User: Which surface of the target does this nanobody cover? The target is a DUF4440 domain-containing protein from Acidobacteriaceae.

Target: MTFRGFLLIGCISVLGIPACHAQACPSTNTLPELIKALDDAVSGPGNKDRTCLRGLMAPDAKLIPVSKSPEGKWESQPLTVEDWVTRVAKRGDKEFYERQVKYSSQTFGQIAQIWSTFEIRPTPDGKAMARGINAIQAIREGPGDGSGWKVTQIIWKDESPGDPVRAKDLP

Starting nanobody: QVQLVESGGGLVQAGDSLRLSCAASGRTVGTRAMGWFRQAPGKERERVASIYSFNGSTDYADSVKGRFTISRDNAKRTLYLQMNTLKPEDTAVYYCAADFLGVYDYWGQGTQVTVSS

Expert: It covers several strands, their neighboring loops and a positively charged helix face. Structures and binding effects here are computed predictions, not measurements. Numbering runs sequentially along each chain, without an antibody scheme.

User: Each step mutates the reference, the best binder so far. What does D105F do?

Expert: It is computed to be strongly unfavorable. In CDR3, Asp105 forms salt bridges with target Arg87 and Lys90, whereas phenylalanine merely rests against Lys90. Losing the charge pairing with this helix probably explains the cost.

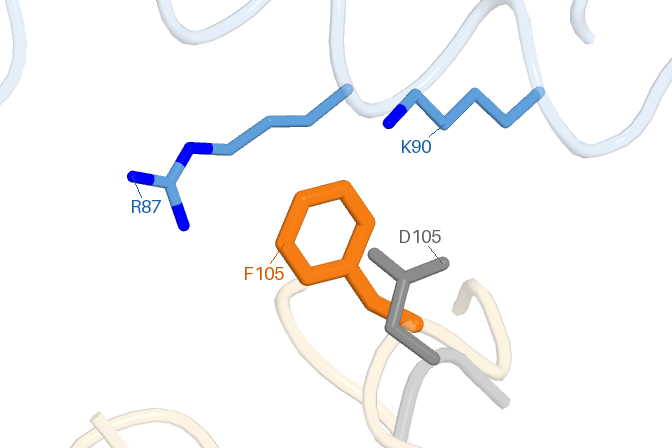
D105F beside target Arg87 and Lys90, with the old side chain gray, the new one orange and target residues blue. Throughout, dashed lines are the polar contacts of just the one model drawn; the text follows the consensus of the predictions, so the two can differ.

User: What about S53F with V103E?

Expert: The predicted effect is strongly negative. Phe53 only grazes the target. Glu103 gains a salt bridge to target Lys94 but loses valine's contact with Arg87, and binder Arg77 loses its bridge to target Glu71. Neither mutation can be blamed separately.

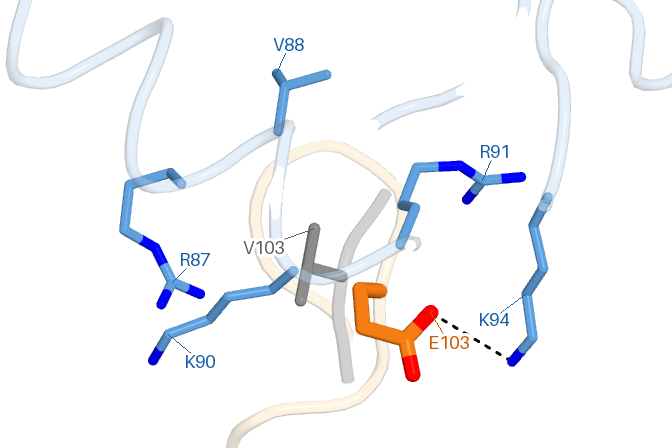
V103E beside target Arg87, Lys90 and Lys94.

User: And G30A with Y52R?

Expert: The pair is computed to be unfavorable. Ala30 meets target Pro65, and Arg52 keeps tyrosine's contact with target Met129. However, binder Arg27 and Thr28 lose hydrogen bonds to target Ser76 and Glu75, which may outweigh the added packing.

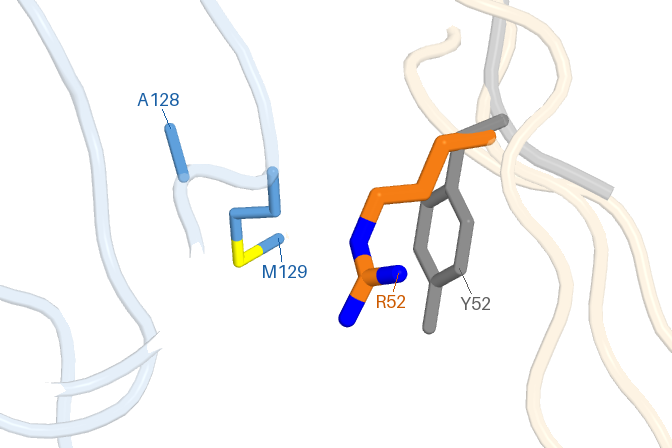
Y52R near target Ala128 and Met129.

User: How does N55D fare?

Expert: Its predicted effect is neutral, so the reference stays. Binder position 55, previously without a steady contact, forms a salt bridge with target Lys127. Meanwhile binder Asp105 loses its bridge to target Lys90, perhaps canceling the gain.

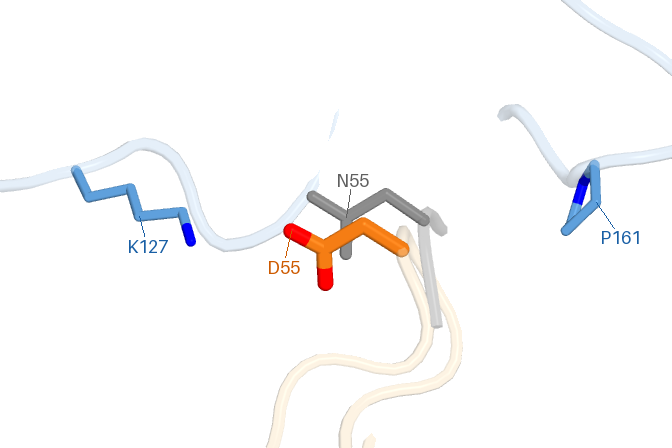
N55D near target Lys127 and Pro161.

User: What happens with S53N and D99M?

Expert: This step is computed to be favorable and becomes the reference. Asp99 has no steady contact, whereas Met99 lies against target Met129. Asn53, like serine, only skims the loop around target Pro161. Added hydrophobic packing is a plausible cause, though neither mutation is isolated here.

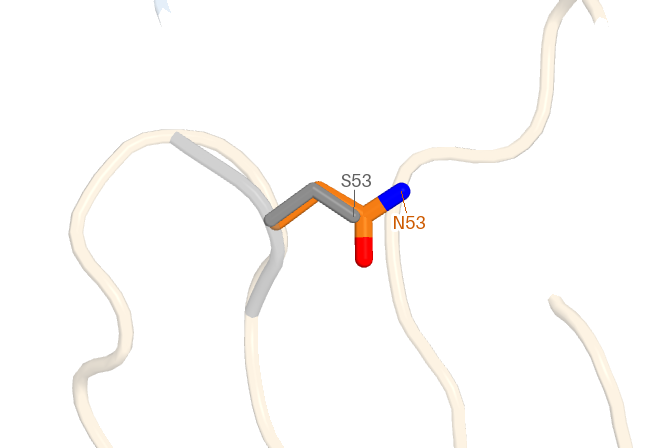
S53N, with no target residue close enough to draw.

User: What about V29A, N55R and Y106M?

Expert: The predicted effect is negative. Ala29 loses valine's contacts with target Pro65, Val66 and Gln77. Arg55 puts a positive charge near target Arg131, and Met106 gives up a faint contact with target Arg87. Both lost packing and repulsion may contribute.

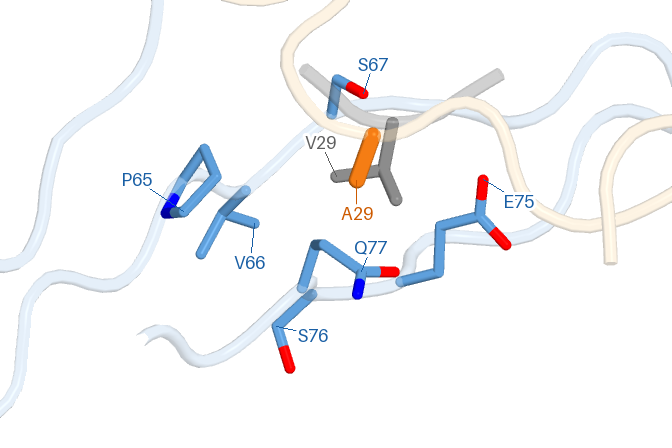
V29A beside target Pro65, Val66, Glu75, Ser76 and Gln77.

User: And V103L alone?

Expert: It is computed to be strongly unfavorable. Valine touches target Lys90 and Arg91, while leucine touches Val88 and Arg91. Binder Leu101 loses its backbone hydrogen bond to Arg91, and binder Asp105 its bridge to Lys90. Even a chemically similar side chain may unsettle its neighbors by being longer.

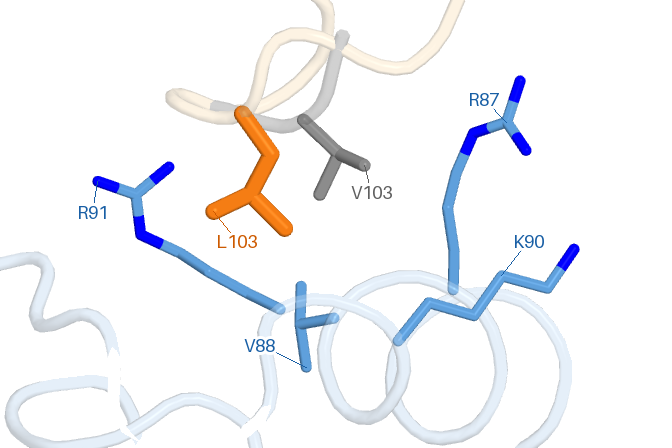
V103L beside target Arg87, Val88, Lys90 and Arg91.

User: How do R32G, F54L and G56Y fare together?

Expert: The predicted effect is strongly negative. Gly32 loses arginine's salt bridge to target Asp158 and its contact with Ala130. Leu54 keeps most of phenylalanine's contacts and Tyr56 reaches target Pro161, but binder Val29 loses much of its packing. Removing Arg32 is a plausible, unisolated cause.

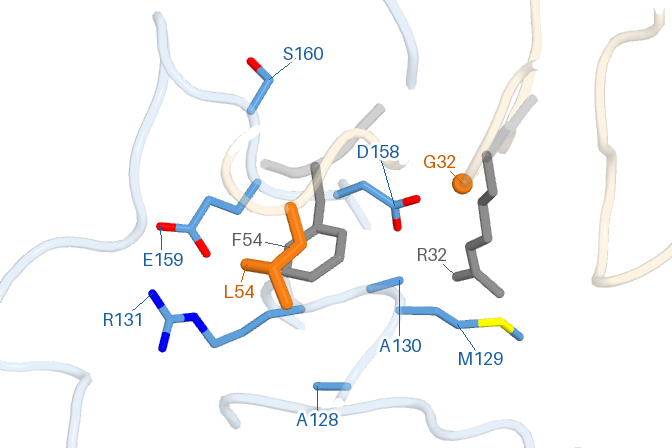
F54L and R32G near target Met129, Ala130, Arg131 and Asp158.

User: What does G102F do?

Expert: Its predicted effect is positive, and it joins the reference. Glycine scarcely reaches the target, while phenylalanine nestles among target Trp84, Val88, Phe96 and Ile120. It also takes over the backbone hydrogen bond to target Arg91 from binder Leu101. The ring appears to fill a vacant hydrophobic pocket.

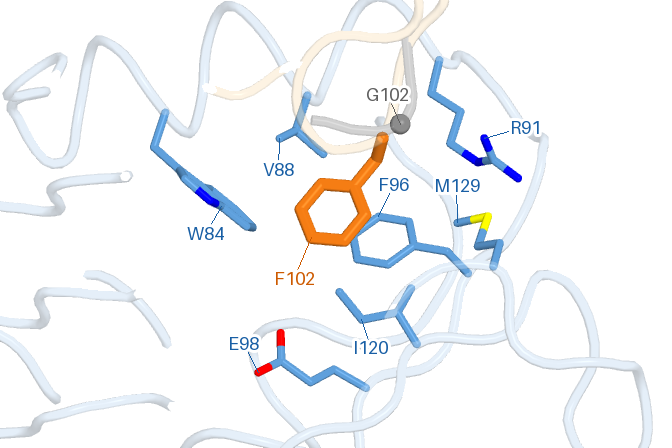
G102F among target Trp84, Val88, Arg91, Phe96 and Ile120.

User: And F54L by itself?

Expert: It is computed to be neutral and is not kept. Leucine loses target Met129 but retains Ala128, Ala130, Arg131 and Glu159, suggesting that this patch does not need an aromatic ring.

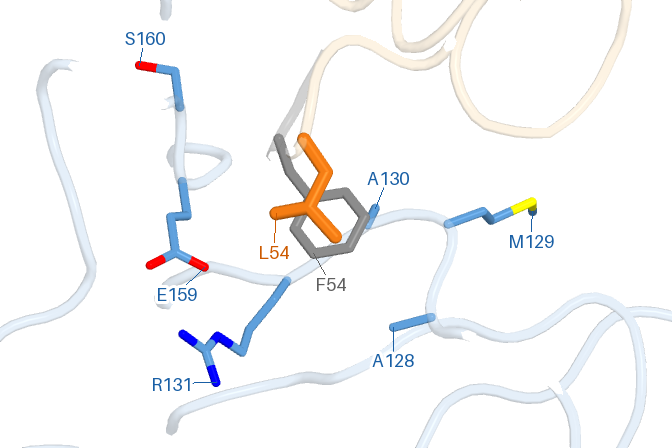
F54L beside target Ala128, Met129, Ala130, Arg131 and Glu159.

User: What about R32N?

Expert: It is computed to be unfavorable. A hydrogen bond replaces the salt bridge to target Asp158, and packing with Ala130 disappears. Binder Phe102 also loses target Trp84 and Val88, so arginine's reach and charge may help seat CDR3 too.

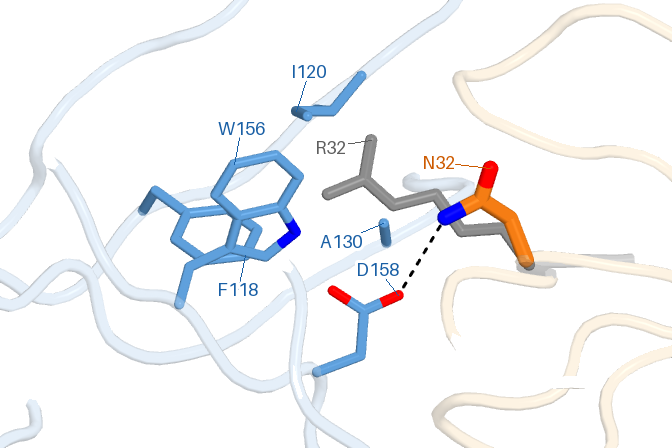
R32N near target Ala130, Trp156 and Asp158.

User: How does N53H compare?

Expert: The predicted effect is negligible, leaving the reference unchanged. Histidine rests against target Ser160, which asparagine only brushes, but this peripheral contact apparently adds little.

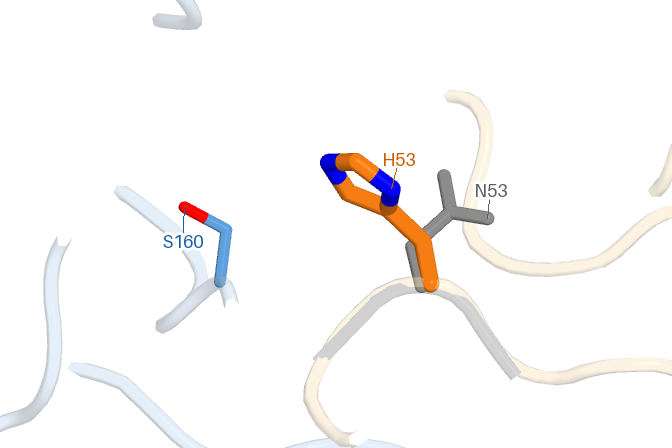
N53H beside target Ser160.

User: And V103G with Y106N?

Expert: This step is computed to be strongly unfavorable. Gly103 gives up valine's packing against target Val88, Lys90 and Arg91, and Asn106 loses tyrosine's hydrogen bond to target Arg87. Binder Asp105 also loses its bridge to Lys90. Together, these changes suggest a poorer fit along the helix.

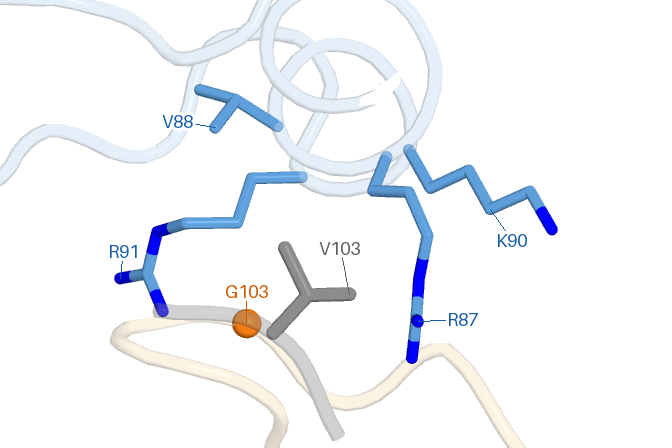
V103G beside target Arg87, Val88, Lys90 and Arg91.

User: What happens when R27Y accompanies R32N?

Expert: The predicted effect is negative. Tyr27 trades arginine's hydrogen bond to target Ser76 for bonds to Ser67 and Lys68, plus broad packing nearby. Asn32 again lacks the bridge to target Asp158, and binder Arg77 loses its bridge to target Glu71. The new contacts apparently cannot compensate.

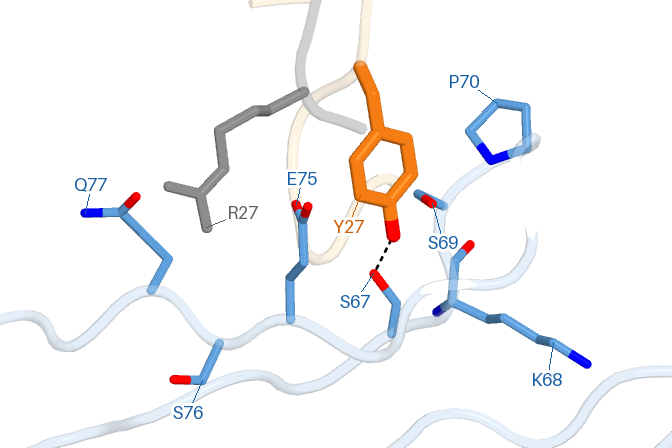
R27Y near target Ser67, Lys68, Pro70 and Ser76.

User: What about R32V with Y52A?

Expert: The pair is computed to be strongly unfavorable. Val32 keeps contact with target Ala130 but loses Asp158, and Ala52 hardly reaches tyrosine's partner, target Met129. Binder Phe102 again loses part of its pocket. Both shortened side chains may contribute.

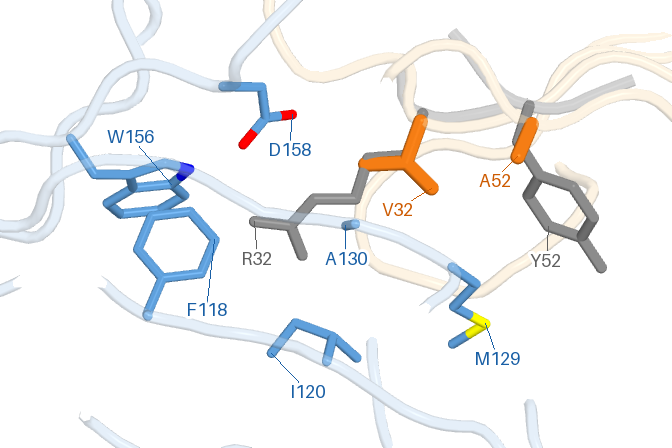
R32V and Y52A near target Met129, Ala130 and Asp158.

User: How do V29T, G56E and F102I fare?

Expert: The predicted effect is neutral, and none is kept. Thr29 leaves valine's patch for target Ser67 and Ser69, while Glu56 makes fuller contact with target Pro161. Ile102 retains target Val88 and Phe96 but loses Trp84 and Ile120. Gains may offset losses, but the contacts do not settle why.

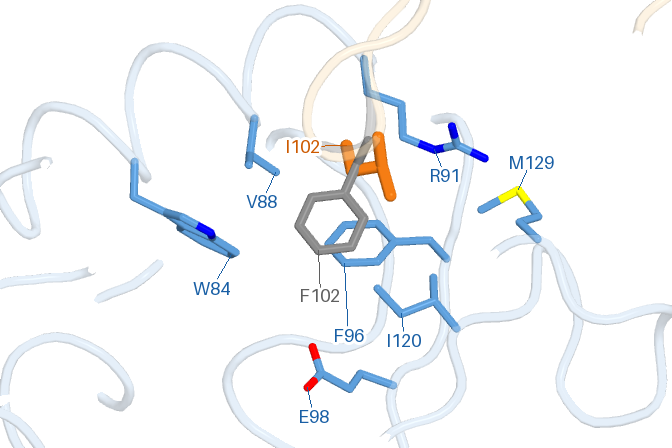
F102I among target Trp84, Val88, Phe96 and Ile120.

User: And T31I, F54L and N55D together?

Expert: They are computed to be favorable, and all enter the reference. Asp55 forms a salt bridge with target Lys127, which also gains a hydrogen bond from binder Ser57. Leu54 keeps phenylalanine's contacts except target Arg131, and binder position 31 has no steady contact before or after. The Lys127 pairing may help, but F54L and N55D are each neutral alone on earlier references, so no single mutation earns the credit.

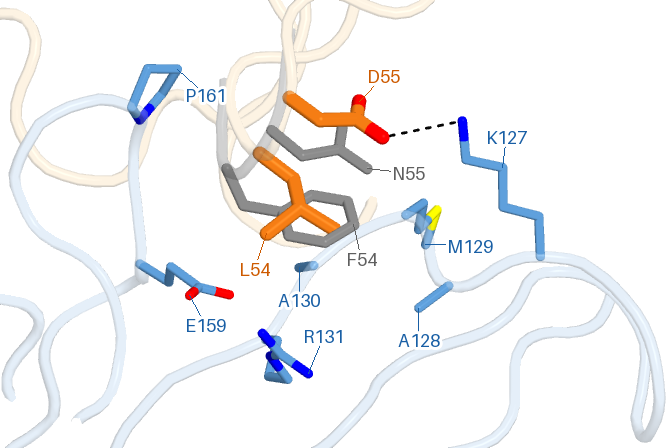
F54L and N55D near target Lys127, Met129, Arg131 and Glu159.

User: What about V29I with N53S?

Expert: The predicted effect is negative. Ile29 exchanges target Glu75 for Ser67, while Ser53 skims the same loop as asparagine. These small contact changes do not clearly explain the result.

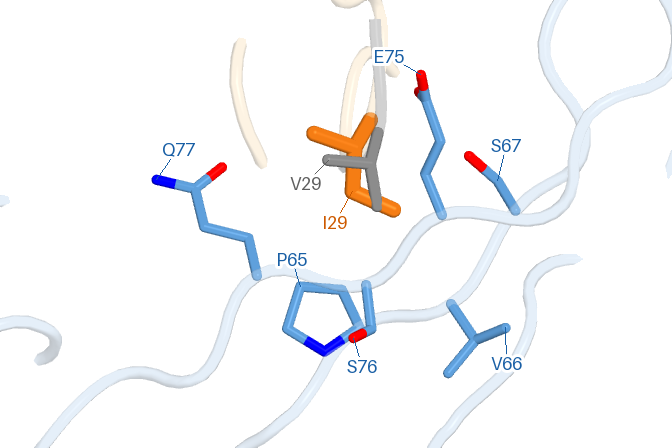
V29I beside target Pro65, Val66, Ser67 and Glu75.

User: Which design is best overall?

Expert: The one carrying T31I, S53N, F54L, N55D, D99M and G102F. It is computed to be far more favorable than the start, with a confidently predicted interface.

Final nanobody: QVQLVESGGGLVQAGDSLRLSCAASGRTVGIRAMGWFRQAPGKERERVASIYNLDGSTDYADSVKGRFTISRDNAKRTLYLQMNTLKPEDTAVYYCAAMFLFVYDYWGQGTQVTVSS

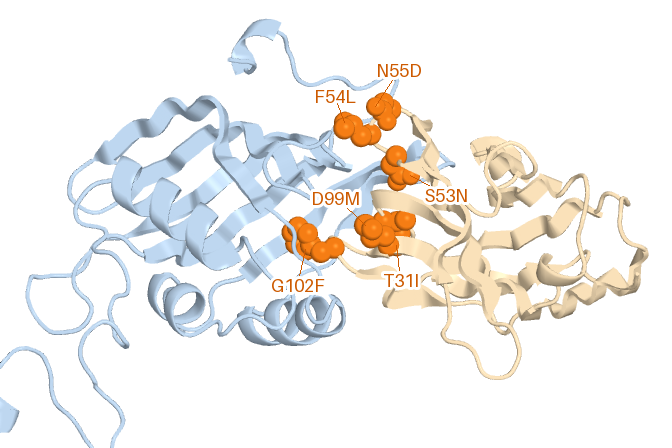
The final complex, with the target pale blue, the binder pale orange and side chains that differ from the start as orange spheres.

User: What does this target want from a binder?

Expert: The predictions favor hydrophobic packing flanked by complementary charges. In CDR3, that means a bulky hydrophobic residue such as Phe102 in the pocket, compact Val103 against the helix, and acidic Asp105 facing target Arg87 and Lys90. In CDR1, they favor long, positive Arg32 opposite target Asp158.

Combined mutations give less certain support for binder Val29, for Tyr52 and Met99 against target Met129, and for Asp55 beside target Lys127. Binder position 54 accepts leucine or phenylalanine.

The predictions argue against shortening Arg32, resizing Val103 or replacing Asp105 with a hydrophobic residue, and possibly against a positive charge at position 55. Extra contacts at the rim are not expected to make up for losing those anchors.